Side-chain replacements in a minibinder against ribosomal protein eL8

A proline in a surface loop offers a nonpolar foothold among polar neighbors on the target, large ribosomal subunit protein eL8. The site extends from there across neighboring helices to an alanine-rich loop.

Target sequence: MEKSYVKFETPEDVSQKALDLVESSYRTGKVKKGTNEVIKSIERGESKLVVIAEDVNPPEVVYYLPSLCEDKKVPYVYVKKKADLGSKVGIASAASVSIVDYGKNEELYKSIVSALEQIKK

Starting minibinder, 82 residues: NLLPELAKTLILELAEIQRAMADLDVPSDEEFDTFMDNLDLDDIEADEKKGEEAYEEARRLVDRYLPKVIEAKERRLREQNQ

Co-folded model of the target and the binder:
Amino acid sequence: MEKSYVKFETPEDVSQKALDLVESSYRTGKVKKGTNEVIKSIERGESKLVVIAEDVNPPEVVYYLPSLCEDKKVPYVYVKKKADLGSKVGIASAASVSIVDYGKNEELYKSIVSALEQIKK
Amino acid sequence: NLLPELAKTLILELAEIQRAMADLDVPSDEEFDTFMDNLDLDDIEADEKKGEEAYEEARRLVDRYLPKVIEAKERRLREQNQ
């Protein structure tokens, strides 16, 4: 079954960088976990990058995230498995994560955003 | 085969409630967030016991949060009339 909320293909290296940034931001910055908290961070203008798992079922859990990110001009990126995403923030599974403060990881953040801009072109 | 459809219906309603909670600034608790993050309809369809547990938890969460969403919507309407 197709995942309608996956709006573009994320190269595996970009997905891995996103996972690395989530993990390091969780340790040295500020990350919101749980889709409700992610939505709120986007609406409040706090989010710097949203990471969305591609294996969310039902997709309605994260369905609105791409449109919300585009409305609020927040970059968003995909990773393959919610279990991998959850492991980076100390829980079994996370459908989405919002990076609010990437801490000391600005270069990694910029690398991801730059890659996303090229994918969208 | 009715159980997967009933659970799916409640879970889709929970997804709409989740969206409304975020829009209306209704706080969620850890139980809600954990359920939504661990949810997997493929598991529910493949495992009758998981389907029953998911249905019961989804029902509890709907009962807990739907009234809060309704109240928050009413509050927003009152504020918009200002």

All structures and binding effects described here were predicted by computation, and none was measured in a laboratory.

In the starting model, binder helix 1 ran from that proline, Pro58, past the target's Tyr64 and Asn36. Helix 2 reached the target's Ser93 to Ala95 loop, and helix 3 began beside its Asn57. Each design was made from the current lead, the best binder so far.

Design 1. Replacing Met36 with Phe in helix 2 lowered predicted affinity. The methionine had rested against the target's Val61, and the variant could not be placed reliably on the target. A rigid ring may fit this spot less well than a flexible chain.

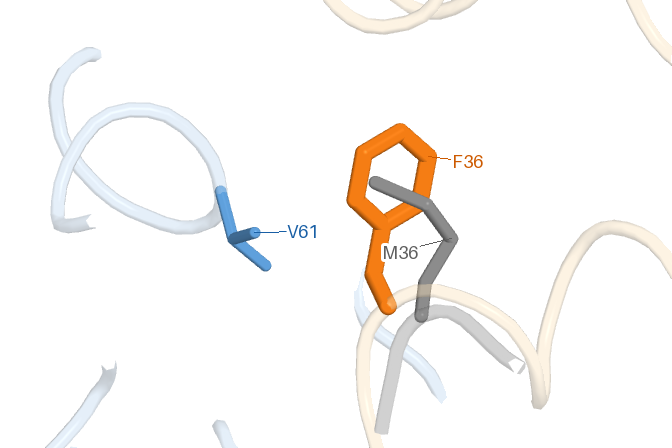
Met36 to Phe beside target Val61, with the old side chain gray, the new one orange and target residues blue. Here and below, any dashes link polar atoms that lie close in one sampled model; the text follows the consensus of the predictions, so the two can differ.

Design 2. Met21 to Arg, Ala22 to Ser and Asp25 to Glu were together computed to be unfavorable. In helix 1, Met21 had only grazed target Asn36, while Ala22 hydrogen-bonded to it through the backbone and lay against target Ile39. Asp25, in the following loop, had formed a salt bridge with target Arg44. No dependable complex emerged, and no single replacement could be blamed.

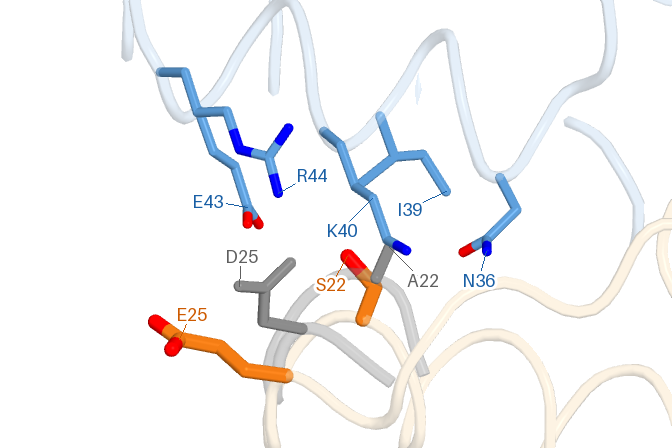
Ala22 to Ser and Asp25 to Glu near target Asn36, Ile39 and Arg44.

Design 3. With Leu12 to Lys, Asp25 to Asn and Asp40 to Leu, computed binding went down. Leu12 in helix 1 had covered target Pro58 and Glu60, whereas the loop residue Asp40 hardly reached the target. The new binding geometry was uncertain, but adding charge at a packing position and neutralizing the partner of target Arg44 were both plausible costs.

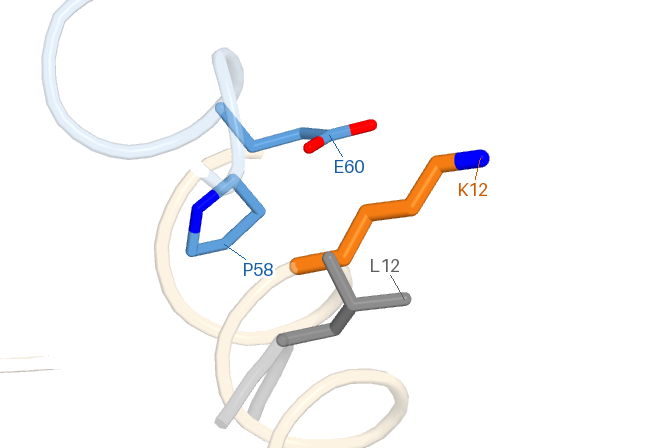
Leu12 to Lys beside target Pro58 and Glu60.

Design 4. Leu12 to Asn, made alone, was inferior by the score. The model gave no trustworthy arrangement. A short polar amide was probably a poor substitute for leucine against the ring of target Pro58.

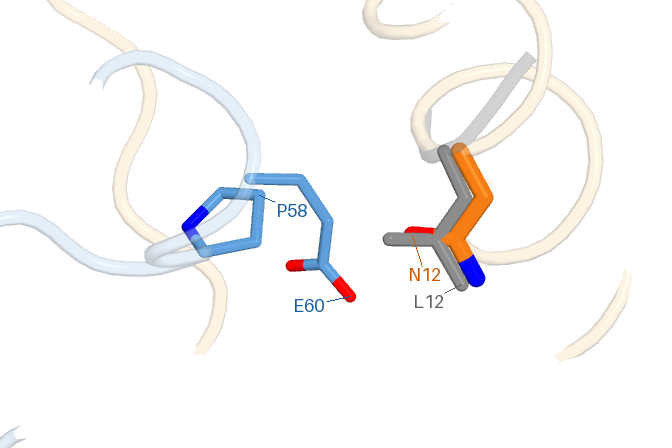
Leu12 to Asn beside target Pro58 and Glu60.

Design 5. Changing Ser28 to Asp, in the loop after helix 1, gave lower predicted affinity. The serine had nestled against target Asn36 and hydrogen-bonded to it. The variant's placement was unresolved, though repulsion from the target's nearby Glu37 may have contributed.

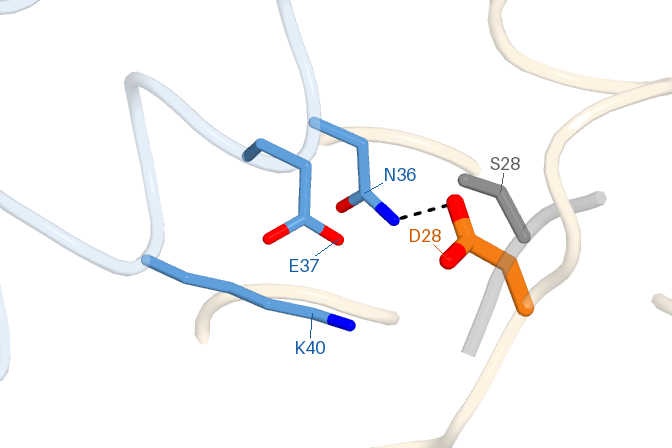
Ser28 to Asp near target Asn36, Glu37 and Lys40.

Design 6. Ala22 to Val, Asp37 to Thr and Asp40 to Gln sent computed binding down. Asp37 in helix 2 had touched target Ala94 and hydrogen-bonded to the backbone of Ala95, while its own backbone bonded to target Lys82 and Ser93. Losing its carboxylate may have mattered, but there was no reliable structure, and the replacements' effects could not be separated.

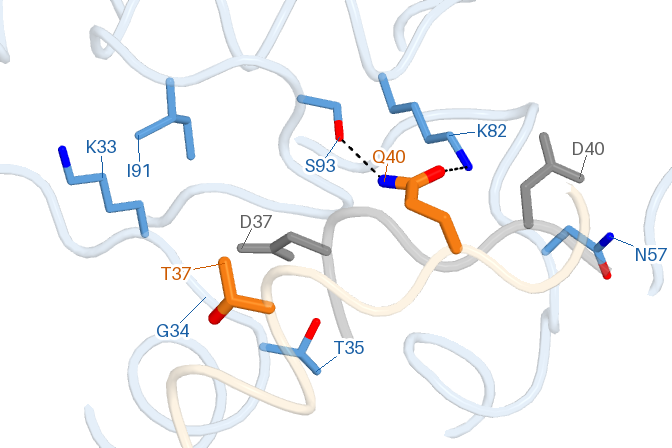
Asp37 to Thr and Asp40 to Gln near target Thr35, Asn57, Lys82 and Ser93.

Design 7. On its own, Asp37 to Ser was computed to be unfavorable. No convincing binding mode was found. Carboxylates accept hydrogen bonds well from backbone NH groups, and a short, neutral serine probably could not engage target Ala95 in the same way.

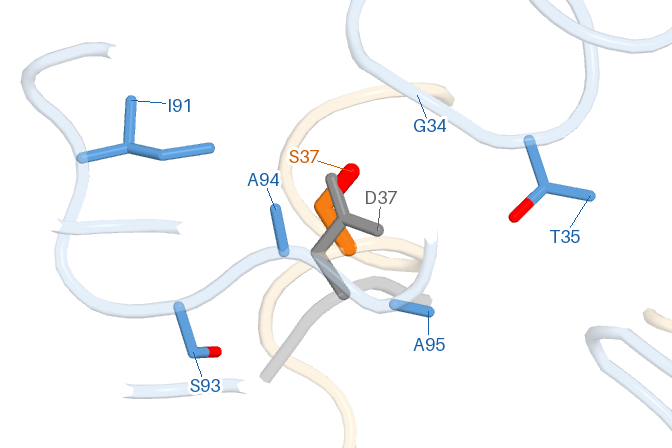
Asp37 to Ser near target Gly34, Thr35 and Ser93 to Ala95.

Design 8. The combination of Ala22 to Lys, Asp25 to Trp and Asp40 to Tyr was inferior by the score. Its position on the target remained doubtful. It removed the acid that paired with target Arg44 and put a long, positive side chain near target Lys40, either of which could have hurt.

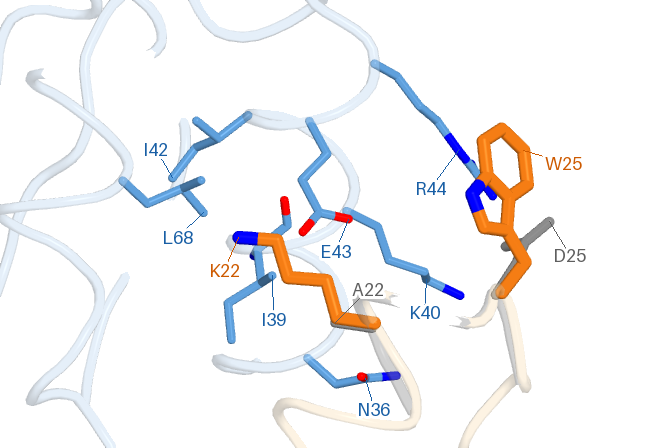
Ala22 to Lys and Asp25 to Trp, laid onto the earlier design's pose, near target Ile39, Lys40 and Arg44.

Design 9. When Ile11 in helix 1 was changed to Tyr, predicted affinity was lower, so the starting binder remained the current lead. Isoleucine had leaned on target Pro58. The larger phenol may have fitted poorly there, although the model was too uncertain to show this.

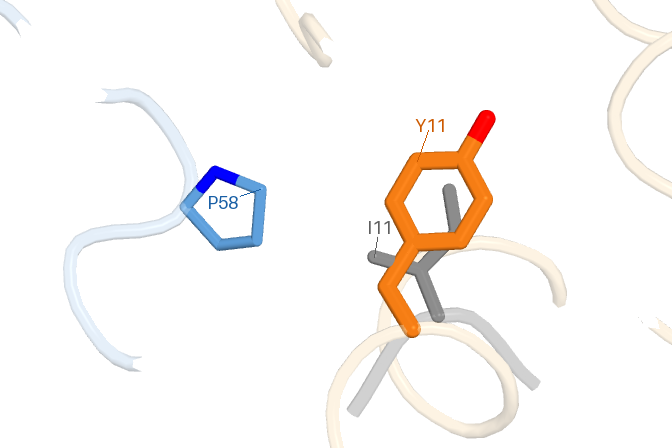
Ile11 to Tyr beside target Pro58.

Design 10. With Asp37 changed to Glu, computed binding went up, and this design became the current lead. Glutamate gave up the backbone bond to target Lys82 but kept the contacts with Ser93, Ala94 and Ala95. It added packing against target Gly34 and Ala95, and hydrogen bonds to the backbone and side chain of target Thr35. The extra methylene apparently let the acid bridge both sides of this pocket.

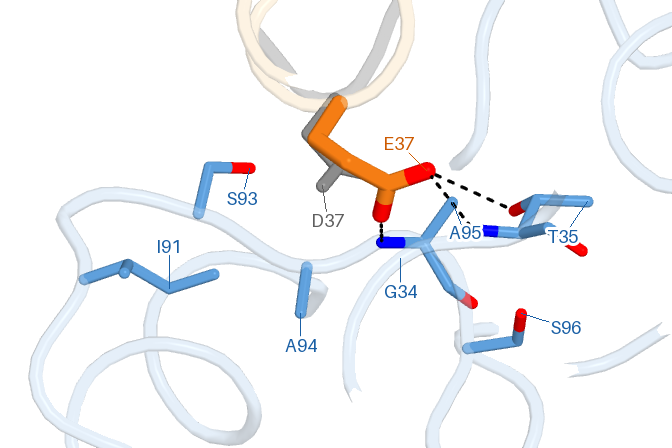
Asp37 to Glu near target Gly34, Thr35 and Ser93 to Ala95.

Design 11. Leu41 to Ala, at the start of helix 3, was computed to be unfavorable. The backbone hydrogen bond and packing with target Asn57 survived, but both this position and binder Leu12 lost contact with target Pro58. Leucine's bulk seemed to hold together a nonpolar cluster around the proline.

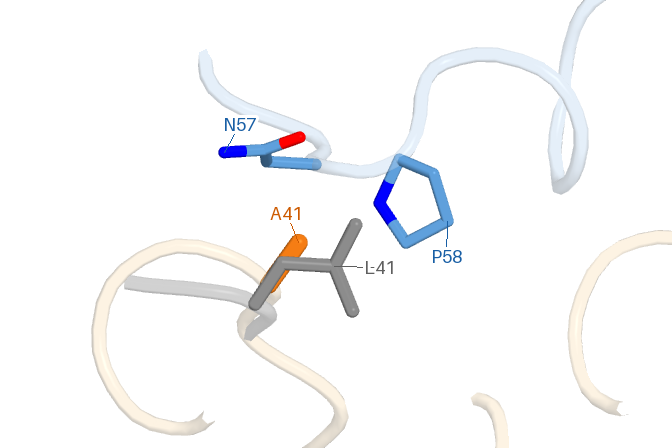
Leu41 to Ala beside target Asn57 and Pro58.

Design 12. Asp23 to Lys, Asp33 to Gln and Leu39 to Val gave much higher predicted affinity, and all three passed into the current lead. In the starting model, Asp23 in helix 1 had sat near target Glu43, and Asp33 in helix 2 near target Glu37. Lys23 made no lasting contact and Gln33 only brushed target Glu37, so relief of charge repulsion was a plausible explanation. The loop residue Val39 kept leucine's backbone bond to target Lys82 but not its packing on Pro58. Target Asn36 gained a hydrogen bond from the backbone of binder Gln18 and lost the one from Ser28. No replacement could be credited individually.

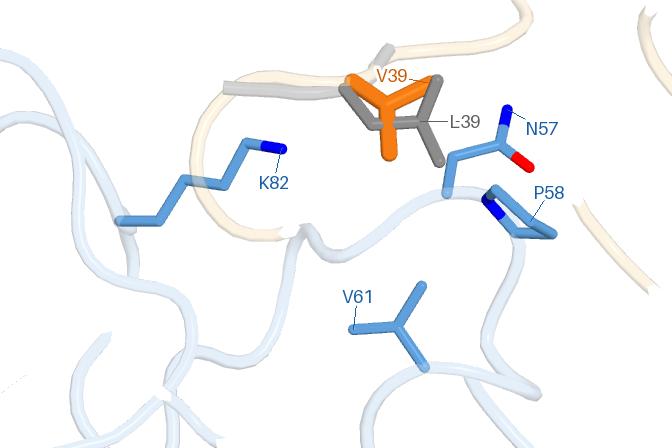
Leu39 to Val near target Asn57, Pro58, Val61 and Lys82.

Design 13. Arg19 to Ile in helix 1 was superior by the score and was carried forward. Like arginine, isoleucine lay against target Tyr64, and binder Lys23 now also packed against that tyrosine and hydrogen-bonded to it. The compact nonpolar side chain may have suited the ring while leaving room for the lysine.

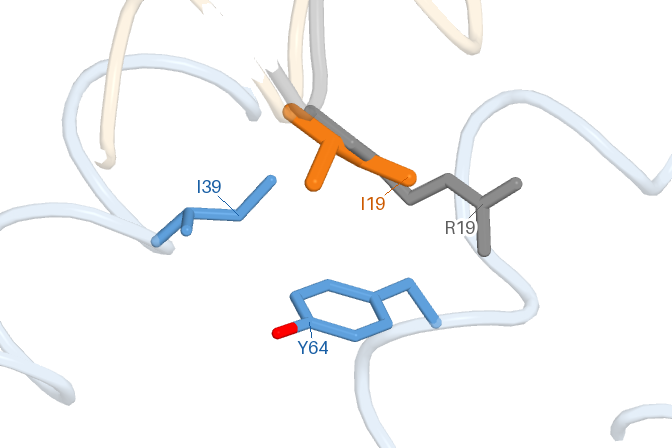
Arg19 to Ile near target Ile39 and Tyr64.

Design 14. Changing the binder's Glu37 to Lys drove computed binding sharply down. No credible complex remained. Lysine's positive amine cannot accept the hydrogen bonds that glutamate had received from target Thr35 and Ala95, which probably explained the loss.

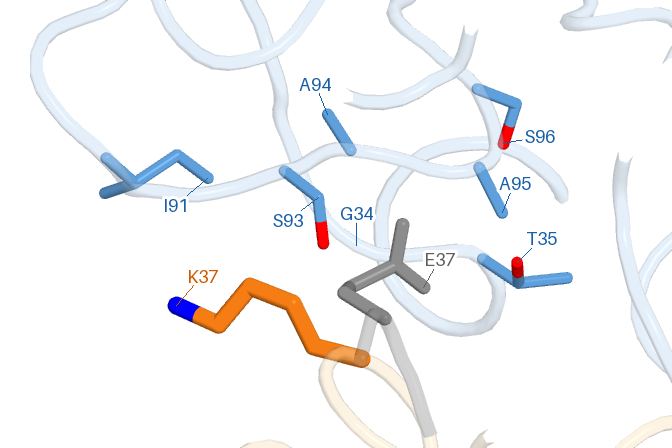
Binder Glu37 to Lys near target Gly34, Thr35 and Ser93 to Ala95.

Design 15. After Leu12 to Asn, Gln18 to Arg and Asp40 to Gln, predicted affinity was far lower. Asn12 touched target Glu60 but no longer Pro58, and Gln40 stayed peripheral. In helix 1, Gln18 had engaged target Thr35, Asn36 and Val61, and arginine reached Ile39 and Glu60 as well. Binder Gln33 and Glu37 also gained contacts, but Ala22 lost its packing on target Ile39, and Lys23 its packing on target Tyr64. Asn12 had been unfavorable alone in an earlier lead and likely contributed, while arginine's own effect remained unknown.

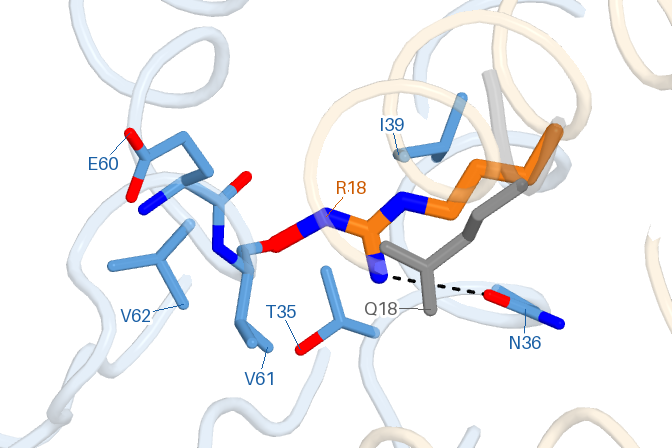
Gln18 to Arg near target Thr35, Asn36, Ile39, Glu60 and Val61.

Design 16. Returning the binder's Glu37 to Asp left computed binding about the same, and the current lead kept glutamate. Aspartate lost the contacts with target Gly34 and Thr35, still held the Ser93 to Ala95 loop, and regained the backbone bond to target Lys82. Binder Gln18 lost its backbone bond to target Asn36. The contacts did not explain why glutamate's earlier advantage had faded.

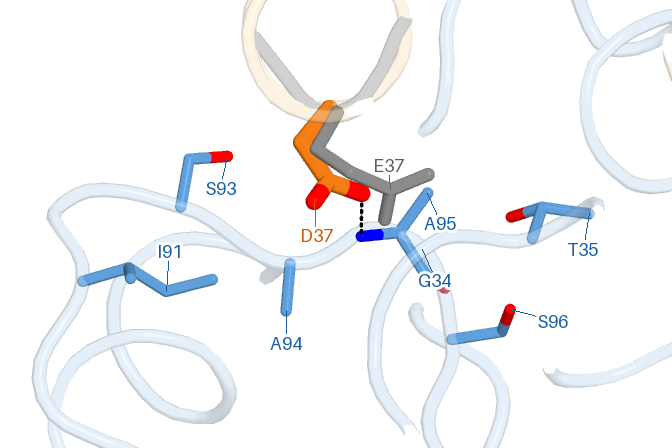
Binder Glu37 to Asp near target Gly34, Thr35 and Ser93 to Ala95.

The best binder overall was design 13, whose predicted affinity was far higher than at the start and whose interface was modelled with confidence. It carried Arg19 to Ile, Asp23 to Lys, Asp33 to Gln, Asp37 to Glu and Leu39 to Val.

Final sequence: NLLPELAKTLILELAEIQIAMAKLDVPSDEEFQTFMENVDLDDIEADEKKGEEAYEEARRLVDRYLPKVIEAKERRLREQNQ

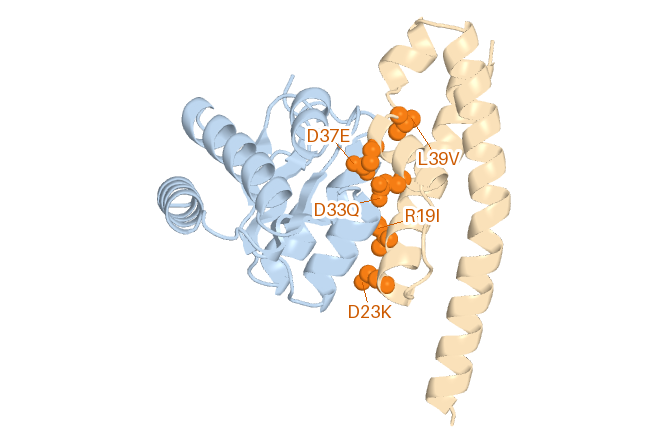
The final complex, with the target pale blue, the binder pale orange and the side chains that differ from the start as orange spheres.

The predictions favored an acid at binder position 37, facing the backbone of target Ala95. Glu and Asp served about equally in the final setting, whereas Ser and especially Lys were unfavorable. Around target Pro58, they favored the aliphatic Ile11, Leu12 and Leu41 over aromatic, polar and small substitutes, respectively. Met36 was preferred to Phe against target Val61, and Ile19 to Arg against target Tyr64.

Evidence from combined replacements was less direct. It supported a small Ala22 beside target Ile39, Asp25 opposite target Arg44, and Lys23, Gln33 and Val39 as a set. By these predictions, acids are best avoided at binder positions 23, 28 and 33, near the target's Glu43 and Glu37.